# Side chains of a minibinder for a bacterial ACT domain-containing protein

The target was a bacterial ACT domain-containing protein: MEDKKKRIAVTVIGKDEVGIVAKVAAALAESNINIVDINQKILGDEFFAMTLFADRMNADLSLNEITVRLKDSVKGMSLEVTVQDLEVFQYMHRV

The starting minibinder was: MSLEEAMELIKRRFERRLLRAARRALRRAREQGYSPRILRSIARAFRVVIAEWVRDLGRIMREAQ

Here is the predicted structure of the unmutated complex.
């Protein structure tokens, strides 16, 4: 079976600070995760909101391990970070 | 479960998690002294942005098929 892309969604929400995107992108790259799409907004001049979609490619990390790495990359900032699996095939096989 | 049903579940979960994260971030901002007027403005903006991002997620999932 051809190796399918393993899609994830990452969200980052909180106080707007310099360097958020760079830190998150660096952590993903170090984890061999390829960013497919980034959407970000500054809300009310004070809040940062971002969601990005990425492919795990050949990464052997669990979602929990990815989440920990991402949270570590922005530790000390007032941000909420979440990671969600987007792999449809996984859901189609649930009982 | 069909492909369509699985994609809808993923979208609804994404929307719920995004809303929860937004609520936690707004609660933290309130505790830090943001005025209610500013918080309401940010909350309105979140509703618009979340709808847009849920739509984008749908596109991304279909492109991966």
């Amino acid at each position: 079976m051809e190796d399918k892309k393993k899609r994830i969604a990452v969200t980052v929400i909180g106080k707007d600070e310099v360097g958020i995107v760079a830190k998150v992108a660096a952590a993903l790259a170090e984890s061999n995760i390829n960013i497919v799409d980034i959407n970000q907004k500054i809300l009310g001049d004070e809040f940062f909101a971002m969601t990005l979609f990425a492919d795990r490619m050949n990464a052997d990390l669990s979602l929990n391990e990815i989440t920990v790495r991402l949270k570590d990359s922005v530790k000390g900032m007032s941000l909420e970070v979440t990671v969600q699996d987007l792999e449809v095939f996984q859901y189609m096989h649930r009982v | 479960m069909s492909l369509e049903e699985a994609m809808e579940l993923i979208k609804r979960r994404f929307e719920r998690r995004l809303l929860r994260a937004a609520r936690r971030a707004l609660r933290r901002a309130r505790e830090q002294g943001y005025s209610p007027r500013i918080l309401r403005s940010i909350a309105r903006a979140f509703r618009v942005v979340i709808a847009e991002w849920v739509r984008d997620l749908g596109r991304i999932m279909r492109e991966a098929q």

All structures and binding effects described here, however plausible, were computed rather than measured.

## The patch around the target's Phe47

The first round changed the binder by Arg28Tyr, and the predicted effect was negative. In helix 1, the arginine had hydrogen-bonded to the target's Ser78 and formed a salt bridge with its Glu80. Tyrosine gave up both for contact with the target's Phe47, apparently a poor exchange. The starting sequence remained the working design.

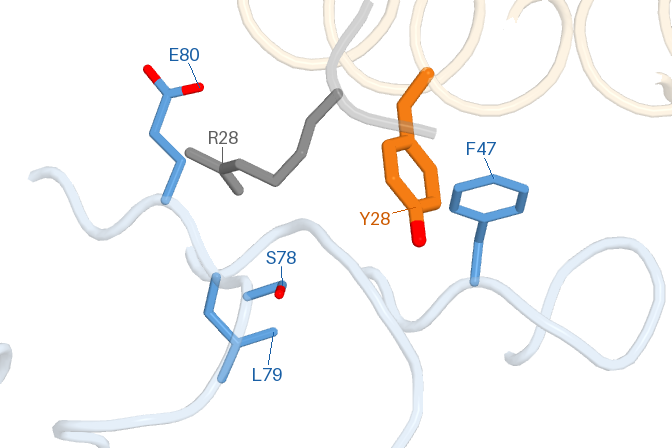
Arg28Tyr, with the old side chain in gray, the new one in orange, and the target's Phe47, Ser78, Leu79 and Glu80 in blue. Here and below, any dashes link polar atoms that lie close in one sampled model; the description keeps to bonds found in a majority of the models.

Phe46Leu, in helix 2, scored above the working design and was kept. Phenylalanine had touched the target's Ile13, Leu43, Phe47 and Ala49, whereas leucine at this stage met only Leu43 and Phe47. The binder's Arg24 also lost its salt bridge to the target's Glu80. These losses do not explain the gain, though a smaller hydrophobic side chain may have fitted more comfortably.

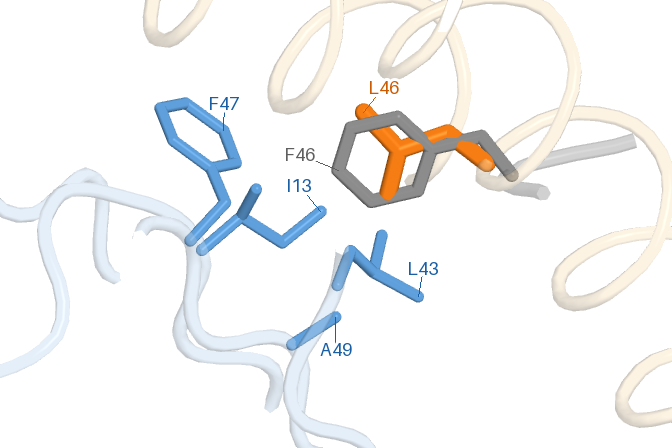
Phe46Leu beside the target's Ile13, Leu43, Phe47 and Ala49.

Leu26Lys, in helix 1, was predicted to be damaging and was dropped. Leucine had rested against the target's Phe47, but lysine only grazed it, and the binder's Leu46 lost contact with the same ring. A charged side chain was probably poor cover for this nonpolar surface.

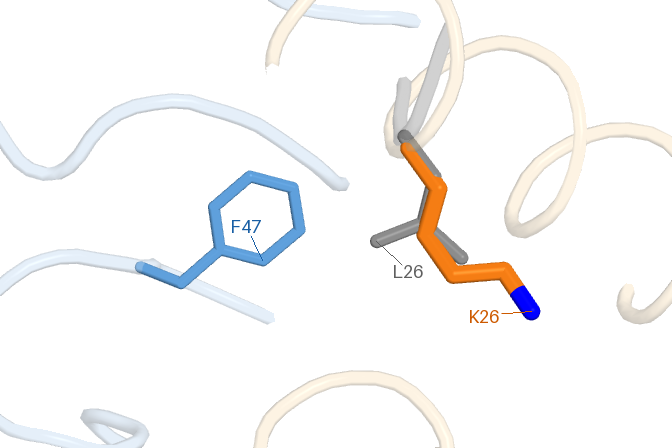
Leu26Lys with the target's Phe47.

## The target's strands and their margins

Phe14Leu scored far below the working design, so phenylalanine stayed. From helix 1, its ring had reached both Ala9 and Gln84 on the target's strands, while leucine reached only Gln84. Hydrophobicity alone seemed insufficient here, perhaps because it took a longer, flat side chain to fill the space above the small alanine.

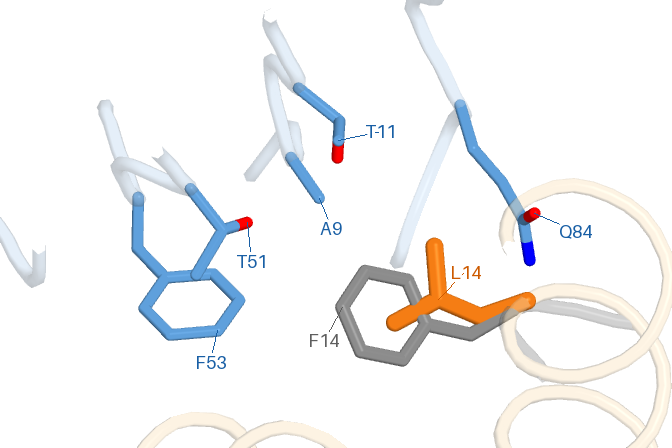
Phe14Leu among the target's Ala9, Thr11, Thr51, Phe53 and Gln84.

Ala64Gly, at the end of helix 2, was predicted to be tolerated. Both residues made only glancing contact with the target's Arg7, so the methyl group probably contributed little. Like the other neutral mutations, this one was not carried forward.

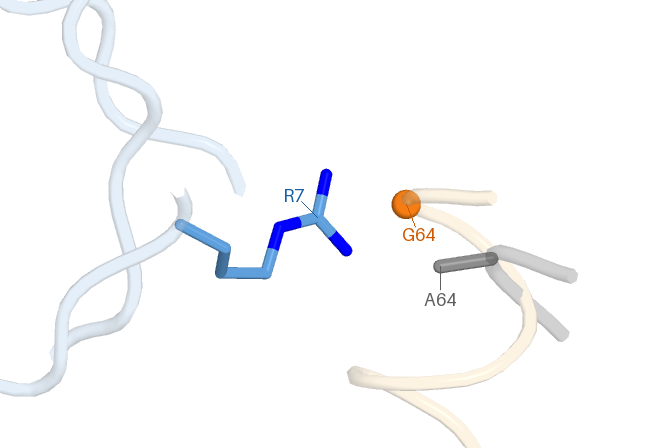
Ala64Gly near the target's Arg7.

Leu26Gly was predicted to diminish binding and was set aside. Glycine made no lasting contact with the target's Phe47, and the binder's Ala29 and Tyr34 lost touch with that ring too. Together with the lysine result, this suggested that leucine helped hold a hydrophobic cluster together. Glycine's flexibility may also have weakened the helix.

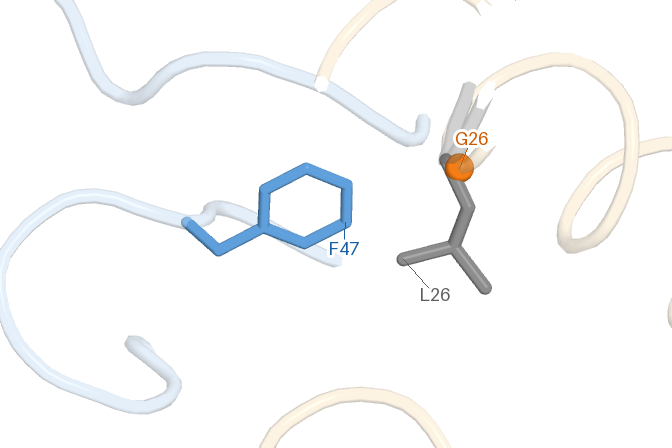
Leu26Gly with the target's Phe47.

Arg24Lys, in helix 1, scored about level with the working design. Lysine lay against the target's Glu80 as arginine had, preserving a positive charge beside an acidic residue.

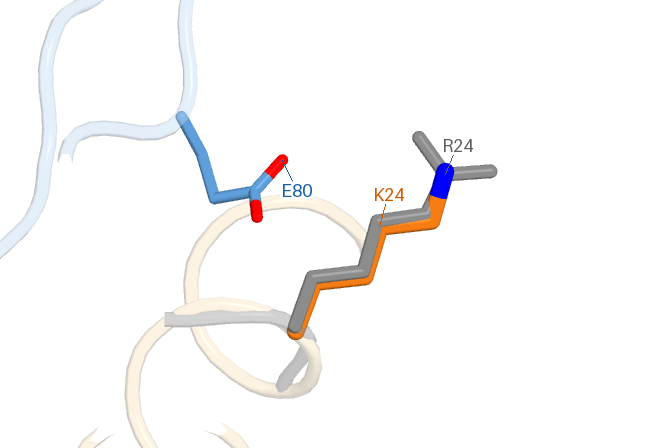
Arg24Lys beside the target's Glu80.

For Gln65Ile, the predicted effect was neutral. The binder's terminal glutamine had only brushed the target's Val88, and isoleucine found no consistent partner, leaving its extra hydrophobic surface unused at the interface.

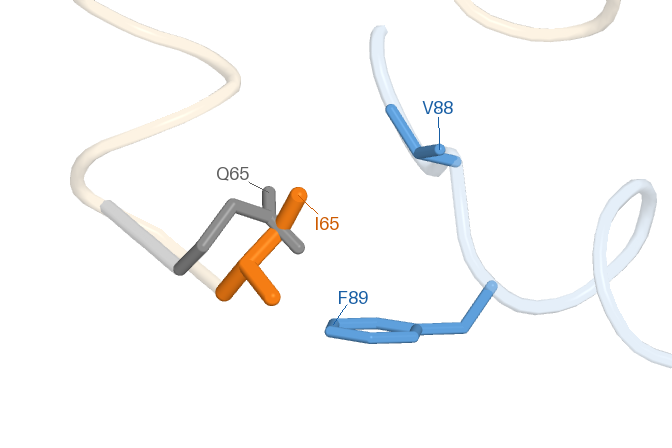
Gln65Ile with the target's Val88 and Phe89.

Arg17Asn was predicted to be advantageous and joined the working design. In helix 1, arginine had simply leaned on the target's Gln84, whereas asparagine formed a hydrogen bond with it. A short amide can donate or accept such a bond, and it probably gave up less freedom of movement than the long arginine.

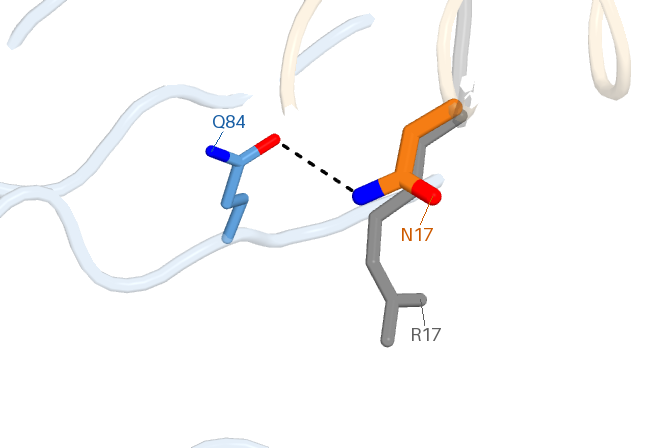
Arg17Asn next to the target's Gln84.

## Around the target's Ile13 and Glu46

Ala25Leu, in helix 1, scored below the working design and was discarded. Alanine already touched the target's Ile13 and Phe47, and leucine added Gly14. Some contacts appeared elsewhere, but the binder's Arg28 and Gln32 lost interactions with the target's Ser78. The added bulk may have nudged the helix away from a surface it already fitted closely.

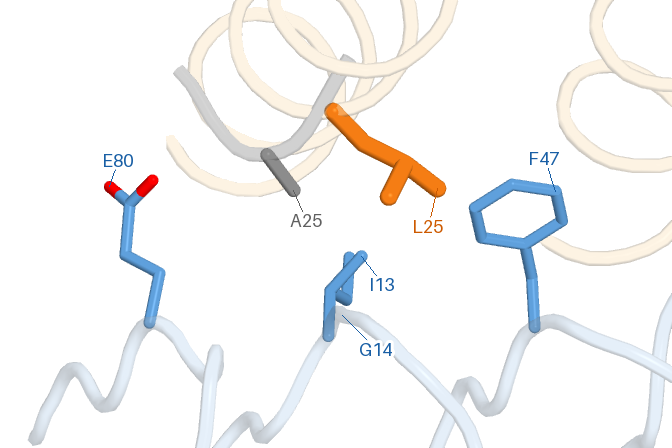
Ala25Leu among the target's Ile13, Gly14, Phe47 and Glu80.

Ile38Arg, in helix 2, left predicted binding essentially unchanged. Isoleucine had no regular contact with the target, while arginine formed a salt bridge with its Glu46. Charge pairs at the rim of an interface often add little, since water accommodates both partners well, and that may have applied here.

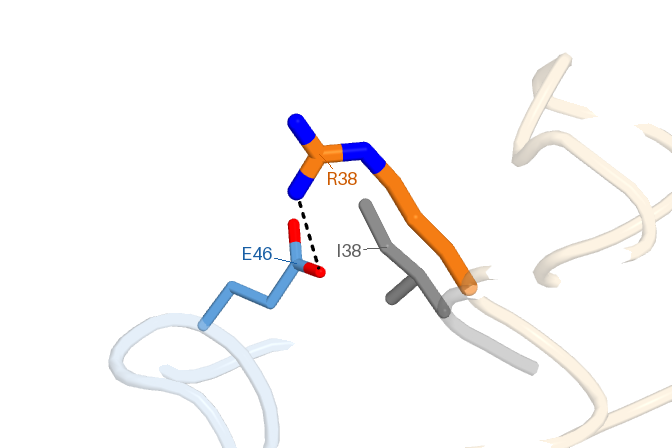
Ile38Arg with the target's Glu46.

Leu18Ala, in helix 1, was predicted to boost binding and was adopted. Leucine had sat against the target's Thr11, while alanine merely skimmed its Ile13. The binder's Trp53, however, gained contact with both of those residues. Trimming one helix plausibly made room for the large aromatic ring on the other to settle onto the strands.

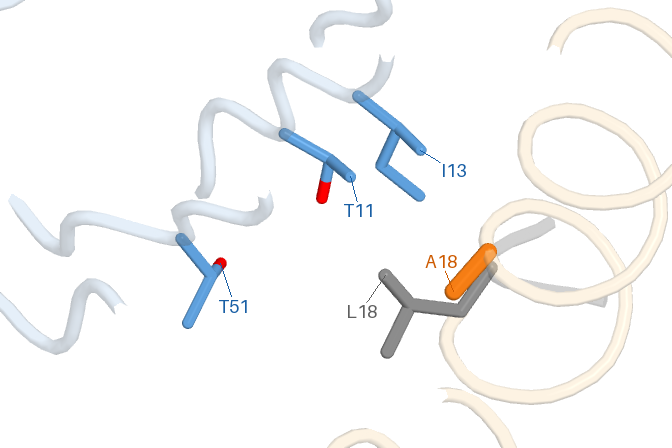
Leu18Ala near the target's Thr11, Ile13 and Thr51.

## From the target's Glu80 across to Ala9 and Phe53

In the next round, Arg24His was predicted to be tolerated. Arginine had by then regained its salt bridge with the target's Glu80, and histidine kept the contact without the bridge. As lysine had also been neutral, this particular charge pair appeared dispensable.

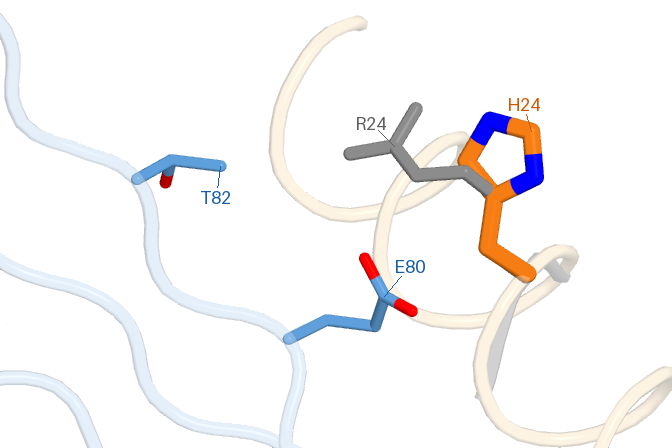
Arg24His beside the target's Glu80 and Thr82.

The predicted effect of Phe14Trp was negative, and it was not kept. Tryptophan lay against the target's Thr51 and Gln84, but lost the Ala9 contact and a backbone hydrogen bond to Gln84. The binder's Trp53 also came away from the target's Thr11 and Ile13, suggesting that the larger ring crowded the middle of the interface.

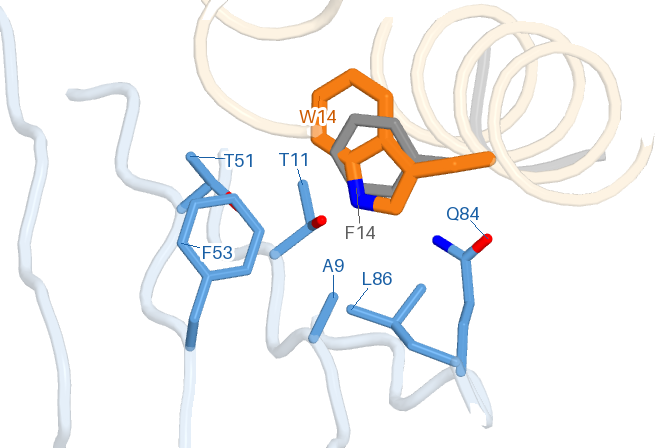
Phe14Trp among the target's Ala9, Thr11, Thr51, Phe53, Gln84 and Leu86.

Leu57Met, in helix 2, scored on a par with the working design. Both side chains nestled against the target's Phe53 and Leu86, a spot that seemed to accept either medium-sized hydrophobic residue.

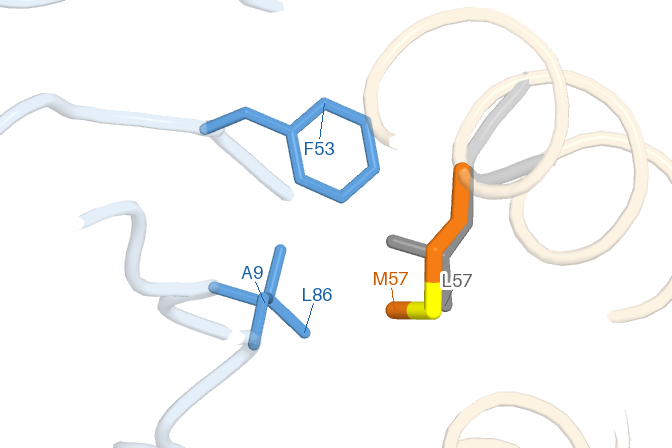
Leu57Met with the target's Ala9, Phe53 and Leu86.

Phe14Asn was predicted to be damaging and was left out. Asparagine hydrogen-bonded to the target's Gln84 but did not reach its Ala9, and the binder's Ile10 lost a backbone hydrogen bond to that glutamine. New polar contacts apparently could not replace the ring.

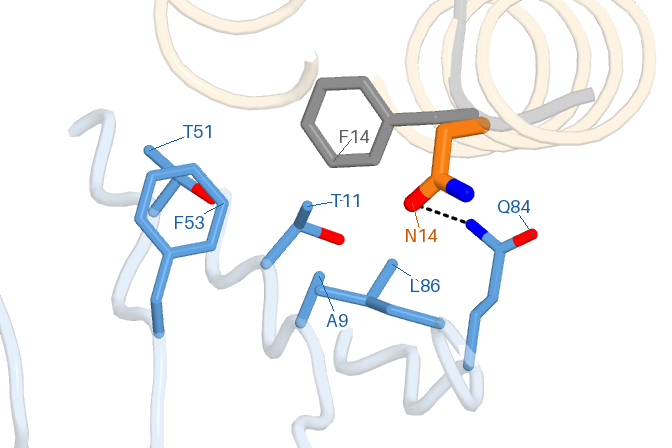
Phe14Asn with target residues including Ala9, Thr51 and Gln84.

Phe14Thr scored below the working design, which again kept phenylalanine. Threonine touched the target's Gln84, without the backbone hydrogen bond or the Ala9 contact. Every replacement tried here had lost Ala9, pointing to phenylalanine's size and shape as the likely requirement, although the contacts did not explain why leucine's penalty was so large.

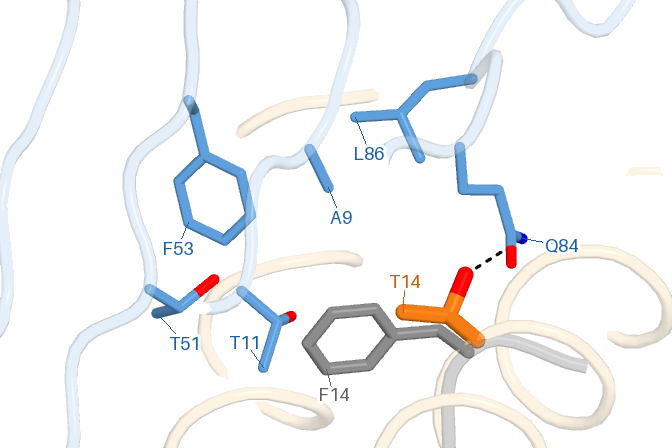
Phe14Thr with target residues including Ala9, Thr11 and Gln84.

## The ends of the binder's helices

Glu31Arg, near the end of helix 1, was predicted to be neutral. Neither residue engaged the target steadily, which probably explains why reversing the charge mattered little. The binder's Arg28 lost a hydrogen bond to the backbone of the target's Leu79, at no evident cost.

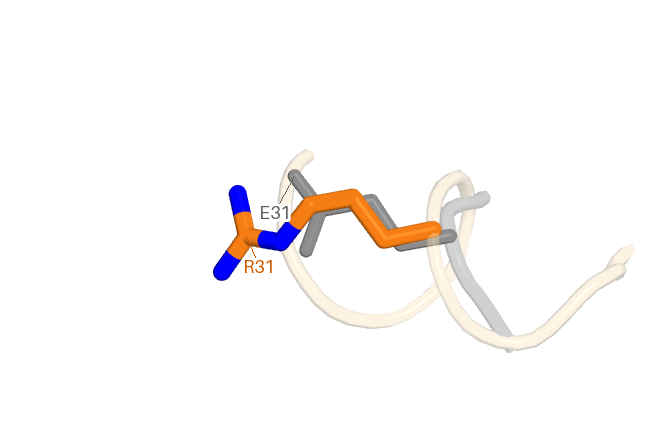
Glu31Arg, with no target residue close enough to be drawn.

Ala64Thr was predicted to be tolerated. Threonine rested against the target's Arg7 just as alanine did in the working design. With glycine also neutral, this position seemed indifferent among small residues.

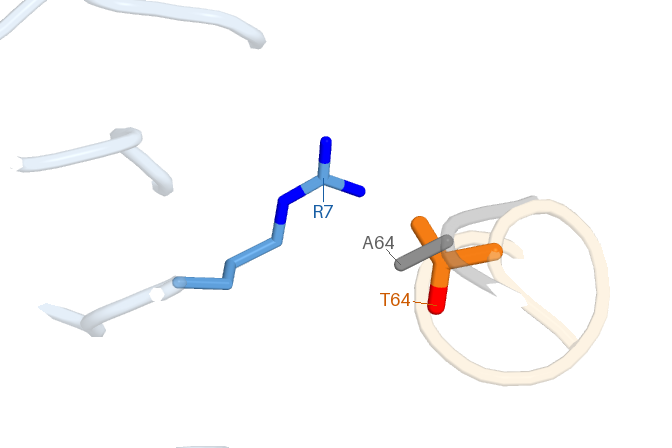
Ala64Thr beside the target's Arg7.

## What this target wants from a binder

The best design of the series carried Arg17Asn + Leu18Ala + Phe46Leu. It scored far above the starting design, and its interface was predicted with confidence.

Its sequence was: MSLEEAMELIKRRFERNALRAARRALRRAREQGYSPRILRSIARALRVVIAEWVRDLGRIMREAQ

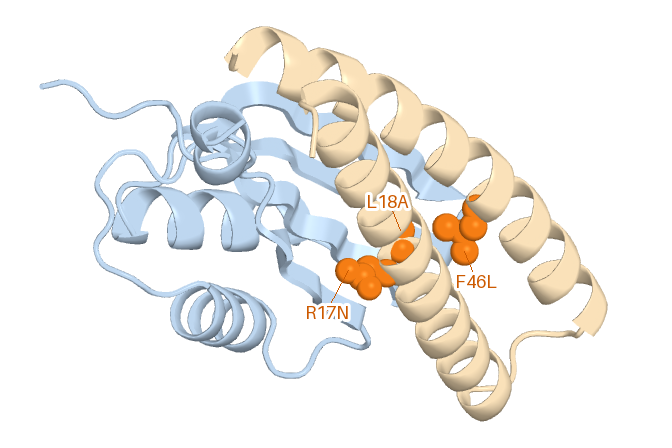
The whole complex, with the target in pale blue, the binder in pale orange, and the side chains from Arg17Asn + Leu18Ala + Phe46Leu as orange spheres.

The predictions favored two helices laying closely fitted hydrophobic side chains across the target's strands. The clearest preferences were for phenylalanine at binder position 14, over the target's Ala9, and leucine at 26 and 46, against its Phe47. Alanine was preferred to leucine at binder positions 18 and 25, probably leaving room for Trp53 and letting helix 1 sit close. Binder position 57 accepted leucine or methionine. The binder's Leu3, Ile10, Trp53 and Ile60 also made nonpolar contacts, but were never varied.

Among polar positions, the predictions favored the binder's Asn17 facing the target's Gln84, and its Arg28 beside the target's Ser78 and Glu80. Binder positions 24, 31, 38, 64 and 65 tolerated the mutations tried, even when a salt bridge came or went. The changes they disfavored were replacing Phe14 with something smaller, larger or polar, removing the hydrophobic side chain at 26, adding bulk at 25, and trading Arg28's polar contacts for a tyrosine ring.